# Designing a minibinder for the Ribonuclease P protein component from Halieaceae

The target is the Ribonuclease P protein component from Halieaceae.

Target sequence: MTDSKQDSSFGRHKRLLTKSDYQHVFDNAPFKASSQSFLLLAKPSLGDTSRLGLVIAKKHIKTAVGRNRVKRQARELFRCQKEGALPLDMILLARSGAGSLDTKFIRIAITKMIEKVQTQASRNVSEHRKANASVAD

Starting binder, 71 residues: EPEDIIDYVIPVDNPDDPDEDNELIFRWNKKTKTLTLVDIENASEERAKRLAKQGEDFIPVLAEFMGIEFQ

The predicted pose of the binder on its target:
């Protein structure tokens, strides 16, 4: 049928939905990336899947079209993370003026930030395993 | 005034249509450090009433974050 690694049966569950979901990430997020137009916060997911929350500044993105562009790009790039990406709960904040950016610049910025937080998370896992190996030794 | 006011959108799932978001619109006042729910878009009147209660639950979490972010 479909690739069993795809999370199509949990498509709606790839979103942060509740106050508690957002609070979990906002509360001392260990992984961060920032640019002039975006802030990305990330925290290890408690489950096997990554989830995404969006906070979009409306100034200069006053039309539904502009907001939908930012949402669409963020969600597509979030879903298209490389195989082996760690499960992270993420919040992307689009700052004032983000909707005025060309789609290409939006994609570049978000891609770089996702890669940055994934690298931070990978280092964290790597350092934990190295520390555990030393202790167990 | 407009420099002190930023509206933020949080898209949430629409259980009746998975392809269309409901949108919660929050207003952040940077001077008073207050956040209020000011609108709900793309929702029926009945759905908007339920979402308003959910949106009010977000306010303390988002207000705290916005206060930290813009310190």
């Amino acid at each position: 049928m479909t690739d069993s690694k795809q999370d199509s049966s949990f498509g709606r569950h790839k979103r942060l939905l509740t106050k508690s979901d957002y609070q979990h990430v906002f509360d001392n997020a260990p992984f961060k990336a920032s640019s002039q137009s975006f802030l990305l916060l990330a925290k290890p997911s408690l489950g096997d899947t990554s989830r995404l929350g969006l906070v979009i500044a409306k100034k200069h993105i006053k039309t539904a079209v502009g907001r939908n562009r930012v949402k669409r790009q963020a969600r597509e790039l979030f879903r298209c993370q490389k195989e082996g990406a760690l499960p992270l709960d993420m919040i992307l904040l689009a700052r004032s003026g983000a909707g005025s950016l060309d789609t290409k610049f939006i994609r570049i910025a978000i891609t770089k930030m996702i890669e940055k937080v994934q690298t931070q998370a990978s280092r964290n896992v790597s350092e934990h395993r190295k520390a555990n190996a030393s202790v167990a030794d | 005034e407009p420099e002190d006011i930023i509206d933020y959108v949080i898209p949430v799932d629409n259980p009746d249509d998975p392809d269309e978001d409901n949108e919660l619109i929050f207003r952040w006042n940077k001077k008073t450090k207050t956040l209020t729910l000011v609108d709900i878009e793309n929702a029926s009147e009945e759905r908007a009433k339920r979402l308003a209660k959910q949106g009010e639950d977000f306010i303390p979490v988002l207000a705290e974050f916005m206060g930290i972010e813009f310190q």

Everything below, structures and outcomes alike, is computed by a structure prediction model rather than measured, and real binding may differ.

## The acidic strands and the helix

Q: The starting design is the first best design so far. Its D21, on strand 2, forms salt bridges with the target's R15, K71 and R75. On the helix, F65 packs against the target's F26, L39, L41 and L93, while Q54 has no steady target contact. What happens with the mutations D21R, Q54Y and F65M together?

A: The variant is strongly disfavored by the calculation, so the starting design stays. R21 loses all three salt bridges and lies against the target's N68. Y54 gains a hydrogen bond to the backbone of L17, and M65 still reaches F26 but leaves L39, L41 and L93. The whole binder also shifts. A likely contributor is charge: R21 brings a positive side chain to a positive patch. The three mutations are not separated, though.

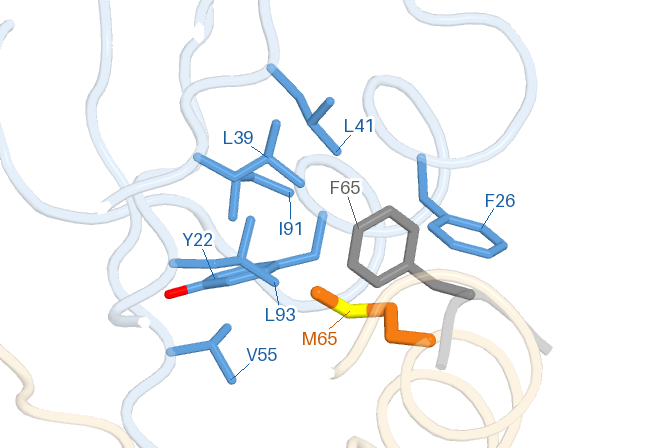
The F65M mutation, with the old side chain in gray, the new one in orange, and target residues including F26, L41, L93 and I91 in blue. Here and below, any dashes link polar atoms that lie close in one sampled model; a bond that most other predictions lack is treated as absent in the text.

Q: E41, on strand 3 of the binder, makes salt bridges with the target's K58 and R67. What does the single mutation E41W do?

A: It is predicted to be very damaging, and the best design so far does not change. The model finds no dependable position for W41, so there are no new contacts to read. One inference is that a side chain this large and nonpolar is hard to place between two positively charged residues.

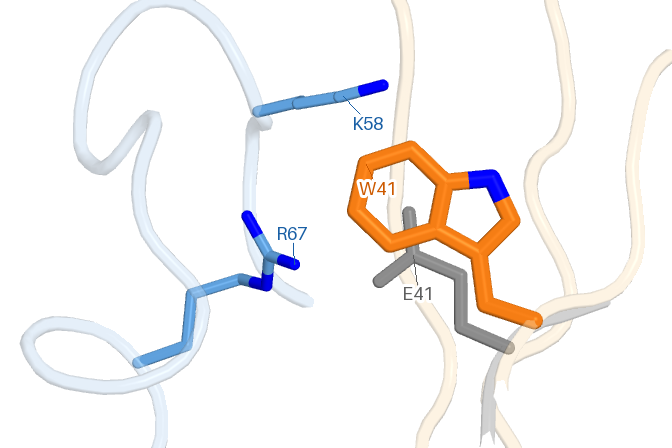
The E41W mutation beside the target's K58 and R67.

Q: D7, on strand 1, pairs with the target's K58 backbone to backbone and also packs against it. What if D7E is combined with D21F and E41Y, again replacing the acids that face R15, K71 and R75 (D21) and K58 and R67 (E41)?

A: The calculation disfavors this variant by a wide margin, and the starting design is kept. E7 holds its backbone pairing and adds a salt bridge with K58. F21 only packs against K71, and Y41 keeps a hydrogen bond to K58 but nothing with R67. The binder shifts, and F65 loses L39. The probable cost is the lost negative charge at 21 and 41, although the blame cannot be divided among the mutations.

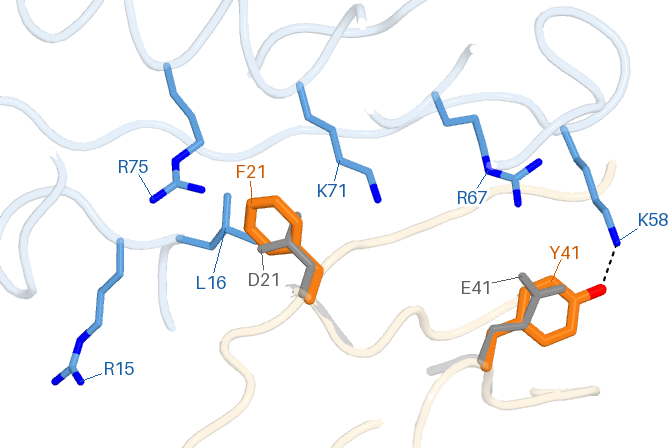
The D21F and E41Y mutations near the target's R15, K58, R67, K71 and R75.

## The end of strand 1 and the helix

Q: D13, near the end of strand 1, packs against the target's R15 and forms a salt bridge with it. F58, on the helix, packs against T18, K19 and Y22. How does the pair D13P and F58M fare?

A: This variant is favored by the calculation and becomes the best design so far. P13 gives up the salt bridge but packs against R12, R15 and L17, while M58 keeps K19 and Y22 and leaves T18. Proline is compact and nonpolar, which may suit L17 and the carbon-rich parts of the arginines. Since the mutations arrive together, neither can claim the gain.

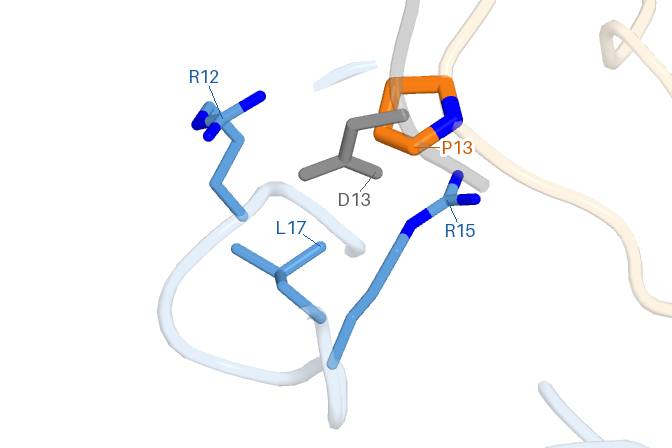
The D13P mutation among the target's R12, R15 and L17.

Q: With P13 and M58 in place, E23 on strand 2 forms salt bridges with the target's R67 and K71 and packs against R67. E69, late in the helix, has a salt bridge with R95 and packs against L93. E64 has no steady target contact. What do E23D, E64V and E69L do together?

A: The variant is predicted to be damaging, so D13P and F58M remain the only mutations carried forward. D23 makes only slight contact with K71, V64 still has no steady contact, and L69 keeps L93 without the salt bridge to R95. Aspartate is one carbon shorter than glutamate, which may explain the weaker reach at 23, but the trio does not show which mutation costs most.

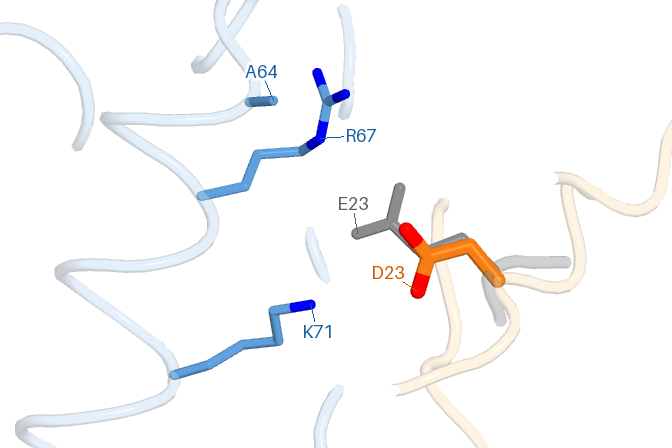
The E23D mutation near the target's A64, R67 and K71.

## The helix against F26 and L93

Q: L62, on the helix, packs against the target's F26. What does L62K do by itself?

A: A lysine here is predicted to be highly damaging, and the best design so far stands. K62 has no steady target contact, V61 also loses F26, and the binder's E64 ends up close to the target's D27, which carries the same charge. The simplest inference is polarity: a charged side chain is a poor partner for an aromatic ring in a nonpolar contact.

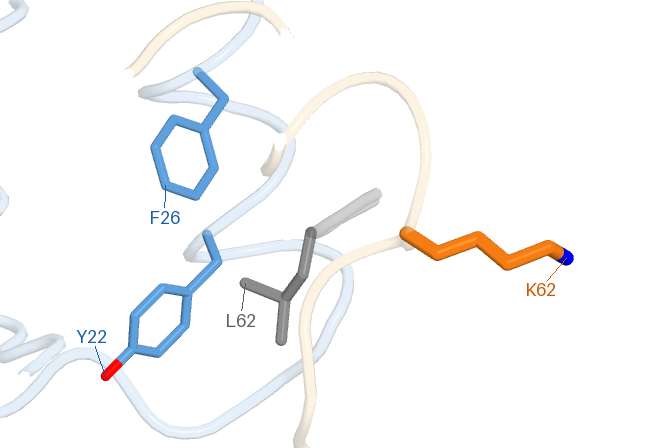
The L62K mutation beside the target's Y22 and F26.

Q: E69 returns, this time alone. It packs against the target's L93 and has a salt bridge with R95. What happens with E69L?

A: The calculation favors it, and E69L joins D13P and F58M in the new best design so far. The salt bridge is gone, and L69 touches L39 and L93 only lightly. A nonpolar side chain probably suits these two leucines better than a charged one. The result also suggests that the earlier trio suffered from E23D, E64V or their combination rather than from E69L.

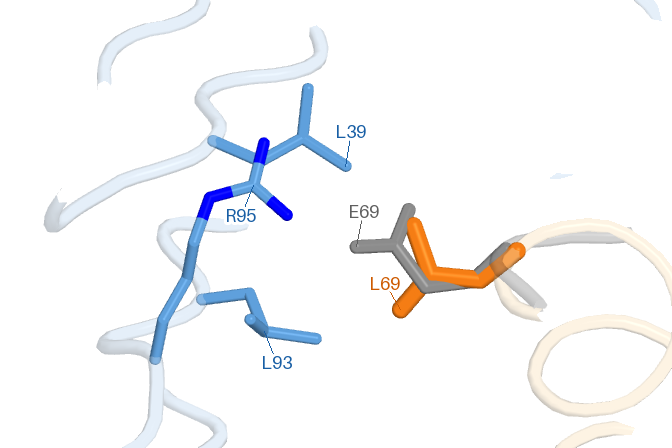
The E69L mutation near the target's L39, L93 and R95.

Q: D7 still pairs with the backbone of the target's K58 and packs against it, and F65 packs against F26, L41 and L93. What do D7S and F65M do together?

A: The pair is disfavored, and the previous design is retained. S7 keeps both kinds of contact with K58. M65 keeps F26 and gains I91 but loses L41 and L93, while V61 and L62 both lose F26. Methionine is nonpolar too, so polarity is an unlikely problem at 65; the missing aromatic ring may matter more. D7S could still contribute.

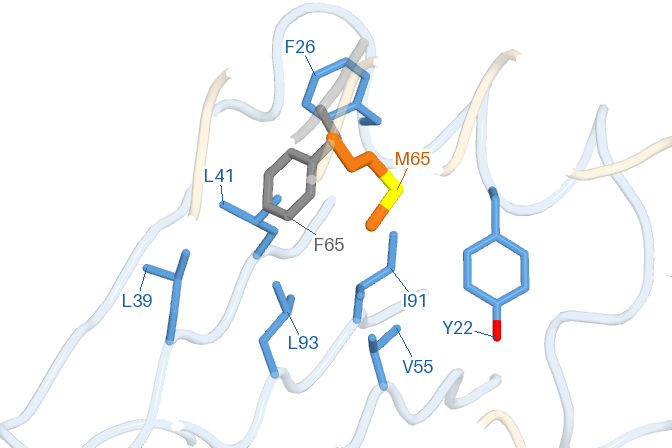
The F65M mutation among the target's Y22, F26, L39, L41, V55, I91 and L93.

## The charged strands and the helix start

Q: E41 has salt bridges with the target's K58 and R67. What if E41N removes its charge but leaves a small polar side chain?

A: The mutation is predicted to be tolerated, with about the same result, so E41 is kept. N41 only grazes R67. Losing these salt bridges therefore seems to cost little on its own, which makes bulk a better explanation than lost charge for the trouble with tryptophan.

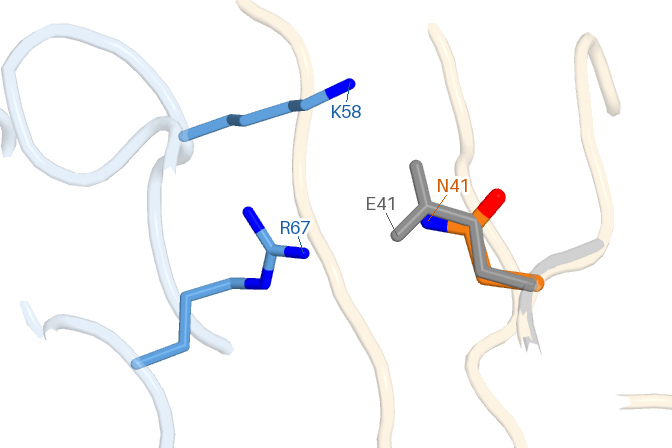
The E41N mutation beside the target's K58 and R67.

Q: E23 forms salt bridges with the target's R67 and K71, and Q54 now has a hydrogen bond to the backbone of L17. D19, in a loop, has no steady target contact. How does the combination D19E, E23D and Q54M turn out?

A: Badly: the variant is predicted to be far less favorable, and none of its mutations is carried forward. E19 slightly touches S9, D23 keeps K71 but loses R67, and M54 grazes L17 without the hydrogen bond. Again the shorter acid at 23 holds fewer partners, a plausible part of the loss, but the three mutations remain entangled.

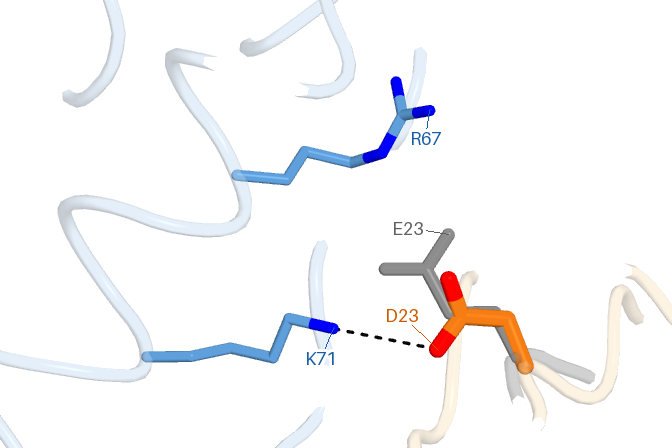
The E23D mutation beside the target's R67 and K71.

Q: I10, on strand 1, packs against the target's V55. V61, on the helix, packs against K19, Y22, Q23 and F26. What follows from trimming both with I10V and V61A?

A: The calculation turns sharply against this variant, and the best design so far holds. V10 keeps V55 and adds Y22, whereas A61 keeps only Q23 and F26. Alanine's smaller side chain probably leaves less nonpolar contact at 61, though the pair does not isolate that effect.

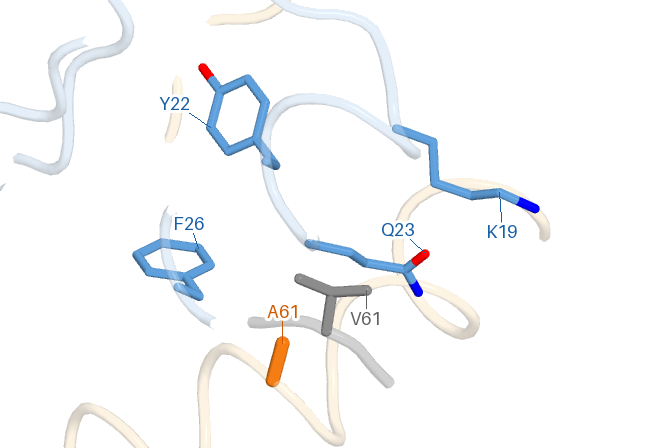
The V61A mutation near the target's K19, Y22, Q23 and F26.

Q: E41 still bridges to the target's K58 and R67, and F65 packs against F26, L41 and L93. What do E41D and F65L do together?

A: They are predicted to be severely damaging as a pair, and both original residues stay. D41 has no steady target contact, and L65 keeps only F26. Because E41N is tolerated, F65L is the likelier source of trouble, perhaps because leucine lacks the aromatic ring. That remains an inference, since F65L is not tried alone.

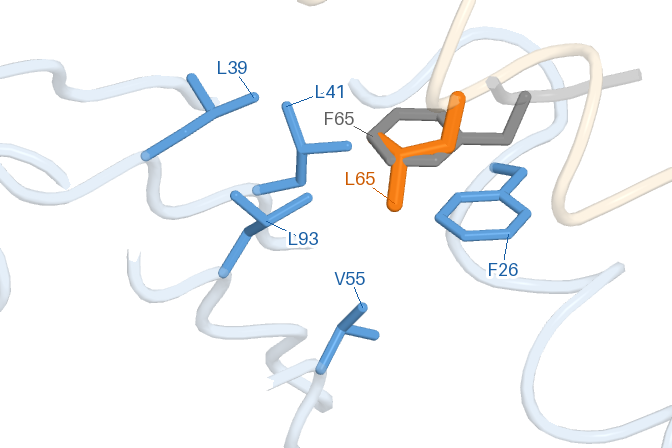
The F65L mutation among the target's F26, L39, L41, V55 and L93.

Q: D57, near the start of the helix, packs against the target's K19. What if D57R reverses its charge?

A: The calculation barely distinguishes this variant from the best design so far, and D57 is kept. R57 touches K19 only lightly. Two positive charges would be expected to repel, so the neutral outcome suggests that this contact contributes little to predicted binding.

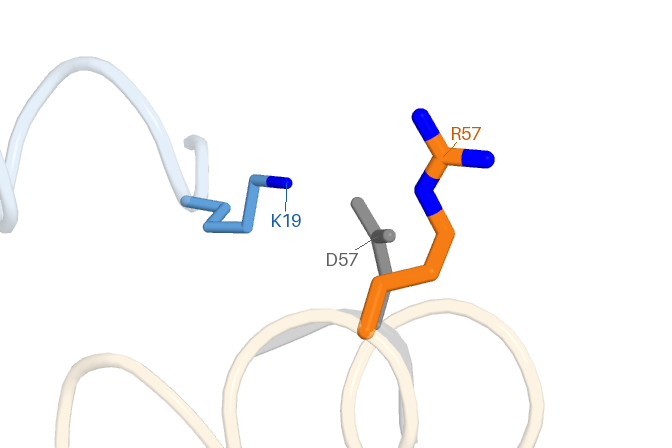
The D57R mutation beside the target's K19.

## The edge strand along K58 and R67

Q: V9, on strand 1, pairs with the target's I56 backbone to backbone and packs against K58 and R67. Q54 has its hydrogen bond to the backbone of L17, and M66 lightly touches V55. What do V9Y, Q54E and M66L do together?

A: The variant is heavily disfavored, leaving the best design so far unchanged. Y9 keeps every contact V9 had, but E54 and L66 have no steady target contact. Elsewhere, E41 loses its salt bridge with K58 and V61 loses Y22. The lost hydrogen bond at 54 may contribute, but the contacts do not single out a cause.

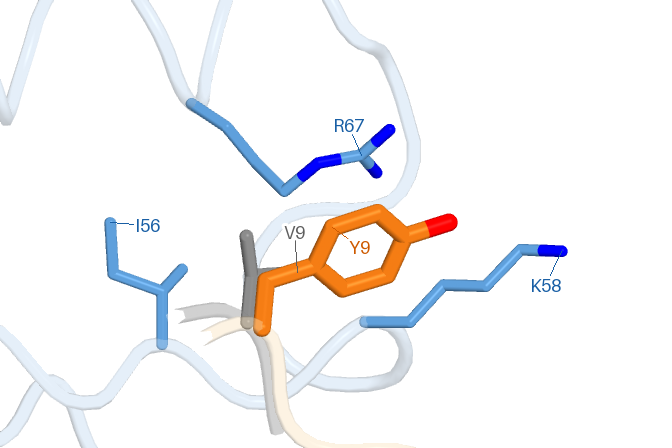
The V9Y mutation near the target's I56, K58 and R67.

Q: V9 again pairs with I56 and packs against K58 and R67, D7 pairs with and packs against K58, and L69 lightly touches L39 and L93. What happens with D7N, V9F and L69M?

A: This variant is predicted to be worse, so all three residues revert. N7 keeps its backbone pairing, adds hydrogen bonds to the backbone of K58 and K59, and packs against I61. F9 gains I56 and I61, and M69 packs against L39 but not L93. Meanwhile, E41 loses K58 and V61 loses Y22. The local gains do not explain the poorer result.

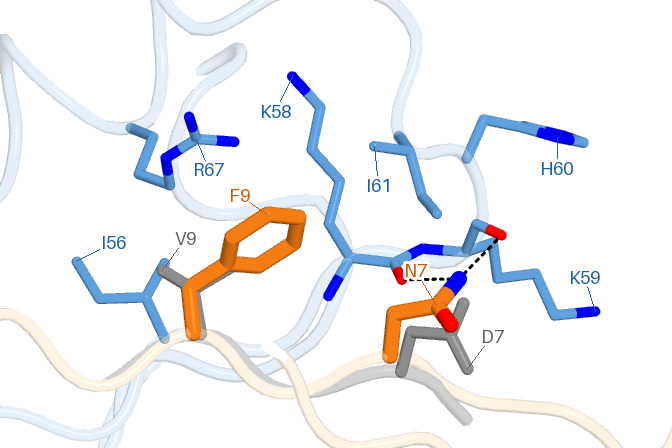
The V9F and D7N mutations among the target's I56, K58, K59, H60, I61 and R67.

## Positions away from the target

Q: D4 in a loop, and E45 and F70 on the helix segments, have no steady target contact. What does the combination D4N, E45P and F70H do?

A: It is predicted to be advantageous, and all three mutations are carried forward in a new best design so far. None of the new residues touches the target steadily either. P13 gains R12, while D57 stops packing against K19. These small changes do not explain the gain, nor can it be assigned to one mutation.

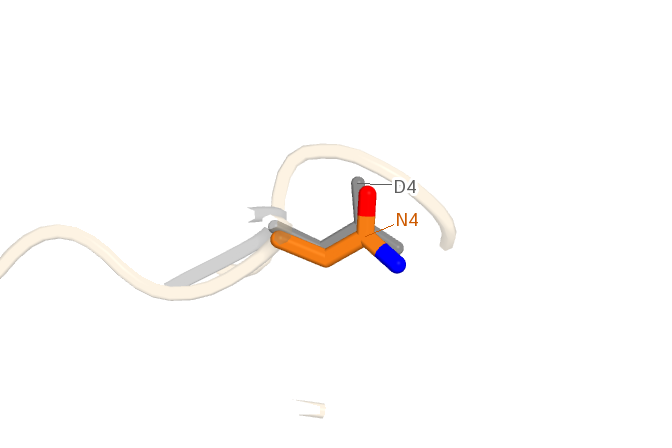
The D4N mutation, with no target residue close enough to be drawn.

Q: D17, in a loop, and G67, on the helix, also lack steady target contacts. What do D17N and G67R do?

A: The pair makes no clear predicted difference, so neither mutation is adopted. N17 and R67 remain without steady contacts, consistent with positions that have little direct role at the interface.

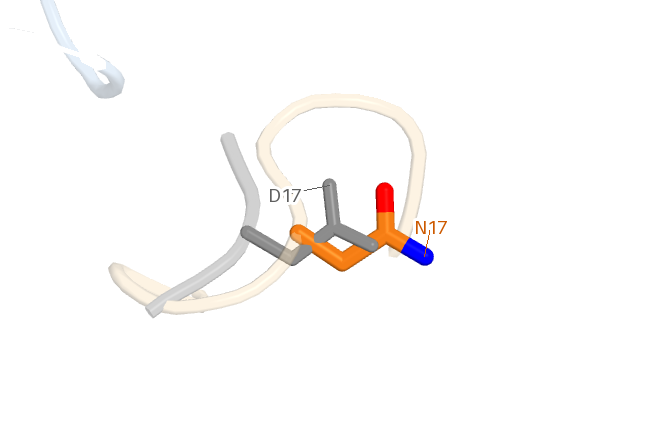
The D17N mutation, with no target residue close enough to be drawn.

## The helix start at K19

Q: D57 now forms a salt bridge with the target's K19. What does the longer acid in D57E do?

A: It is tolerated but brings no clear gain, and D57 stays. E57 only brushes K19. The charge is unchanged, so the result again points to a weak dependence on this contact.

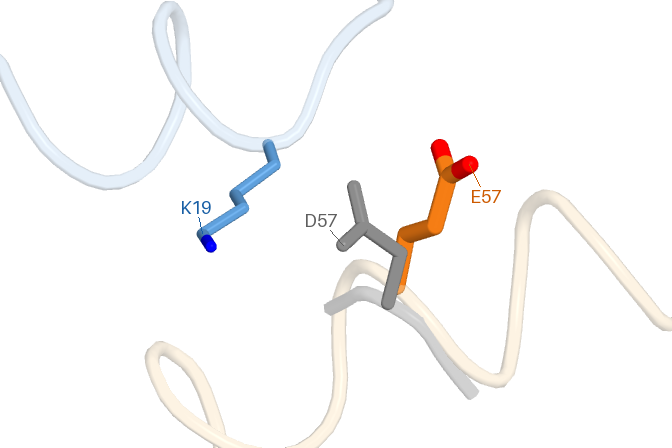
The D57E mutation beside the target's K19.

Q: What if D57E, which replaces the same salt bridge with K19, is joined by R47T on the helix, where R47 has no steady target contact?

A: The pair is predicted to be damaging, and neither mutation is kept. E57 again touches K19 lightly, T47 has no steady contact, and F65 loses L93. Since D57E alone is neutral, R47T or its combination with D57E probably accounts for the loss, but the contacts do not show how.

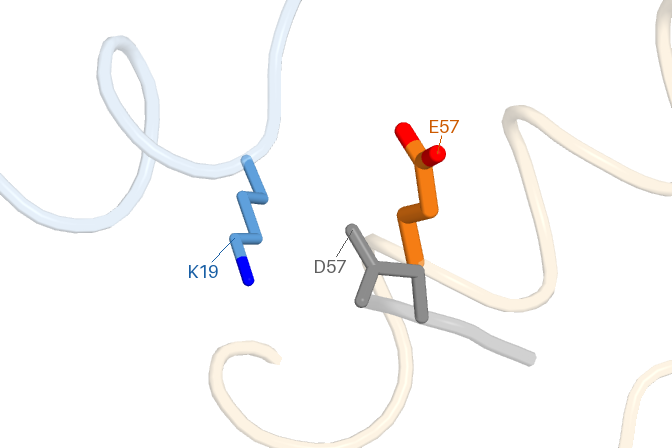
The D57E mutation from the pair with R47T, beside the target's K19.

## The final interface and what this target wants

The overall best is the variant carrying D13P, F58M, E69L, D4N, E45P and F70H. It is predicted to be far better than the starting design.

Final binder sequence: EPENIIDYVIPVPNPDDPDEDNELIFRWNKKTKTLTLVDIENASPERAKRLAKQGEDMIPVLAEFMGILHQ

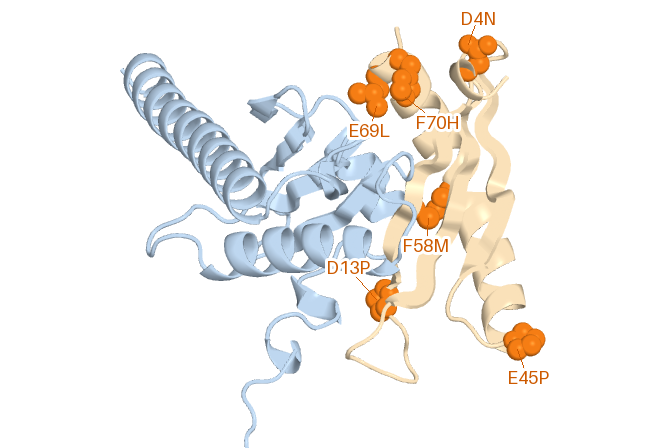
The final complex, with the target in pale blue, the binder in pale orange, and the side chains that differ from the start as orange spheres.

The predictions favor a binder with two complementary surfaces. On the helix, nonpolar side chains face the target's F26, L41 and L93. L62 has the clearest support, because lysine alone is very damaging there. Phenylalanine at 65 and valine at 61 look worth keeping, but their replacements are tried only alongside other mutations. At 69, leucine is favored over glutamate, even without the salt bridge to R95.

On the strands, acids face a positive patch. D21 meets R15, K71 and R75, and E23 meets R67 and K71. Every variant that changes either residue does worse, always in company, so keeping both is sensible rather than proven. E41 is more flexible: asparagine is tolerated, while tryptophan is not. D57 is more flexible still, since arginine and glutamate alone both leave the prediction about the same.

Along strand 1, D7 and V9 pair with the backbone of K58 and I56, and these pairings survive every side-chain change tried there. Proline at 13 and methionine at 58 are favored as a pair. Q54 offers a hydrogen bond to the backbone of L17, but its own importance is unresolved.

The things to avoid are a charge in the nonpolar contact with F26, a bulky tryptophan at 41, and, more tentatively, the loss of the acids at 21 and 23. Contacts are also an incomplete guide: the gain from D4N, E45P and F70H comes without any steady target contact from those residues.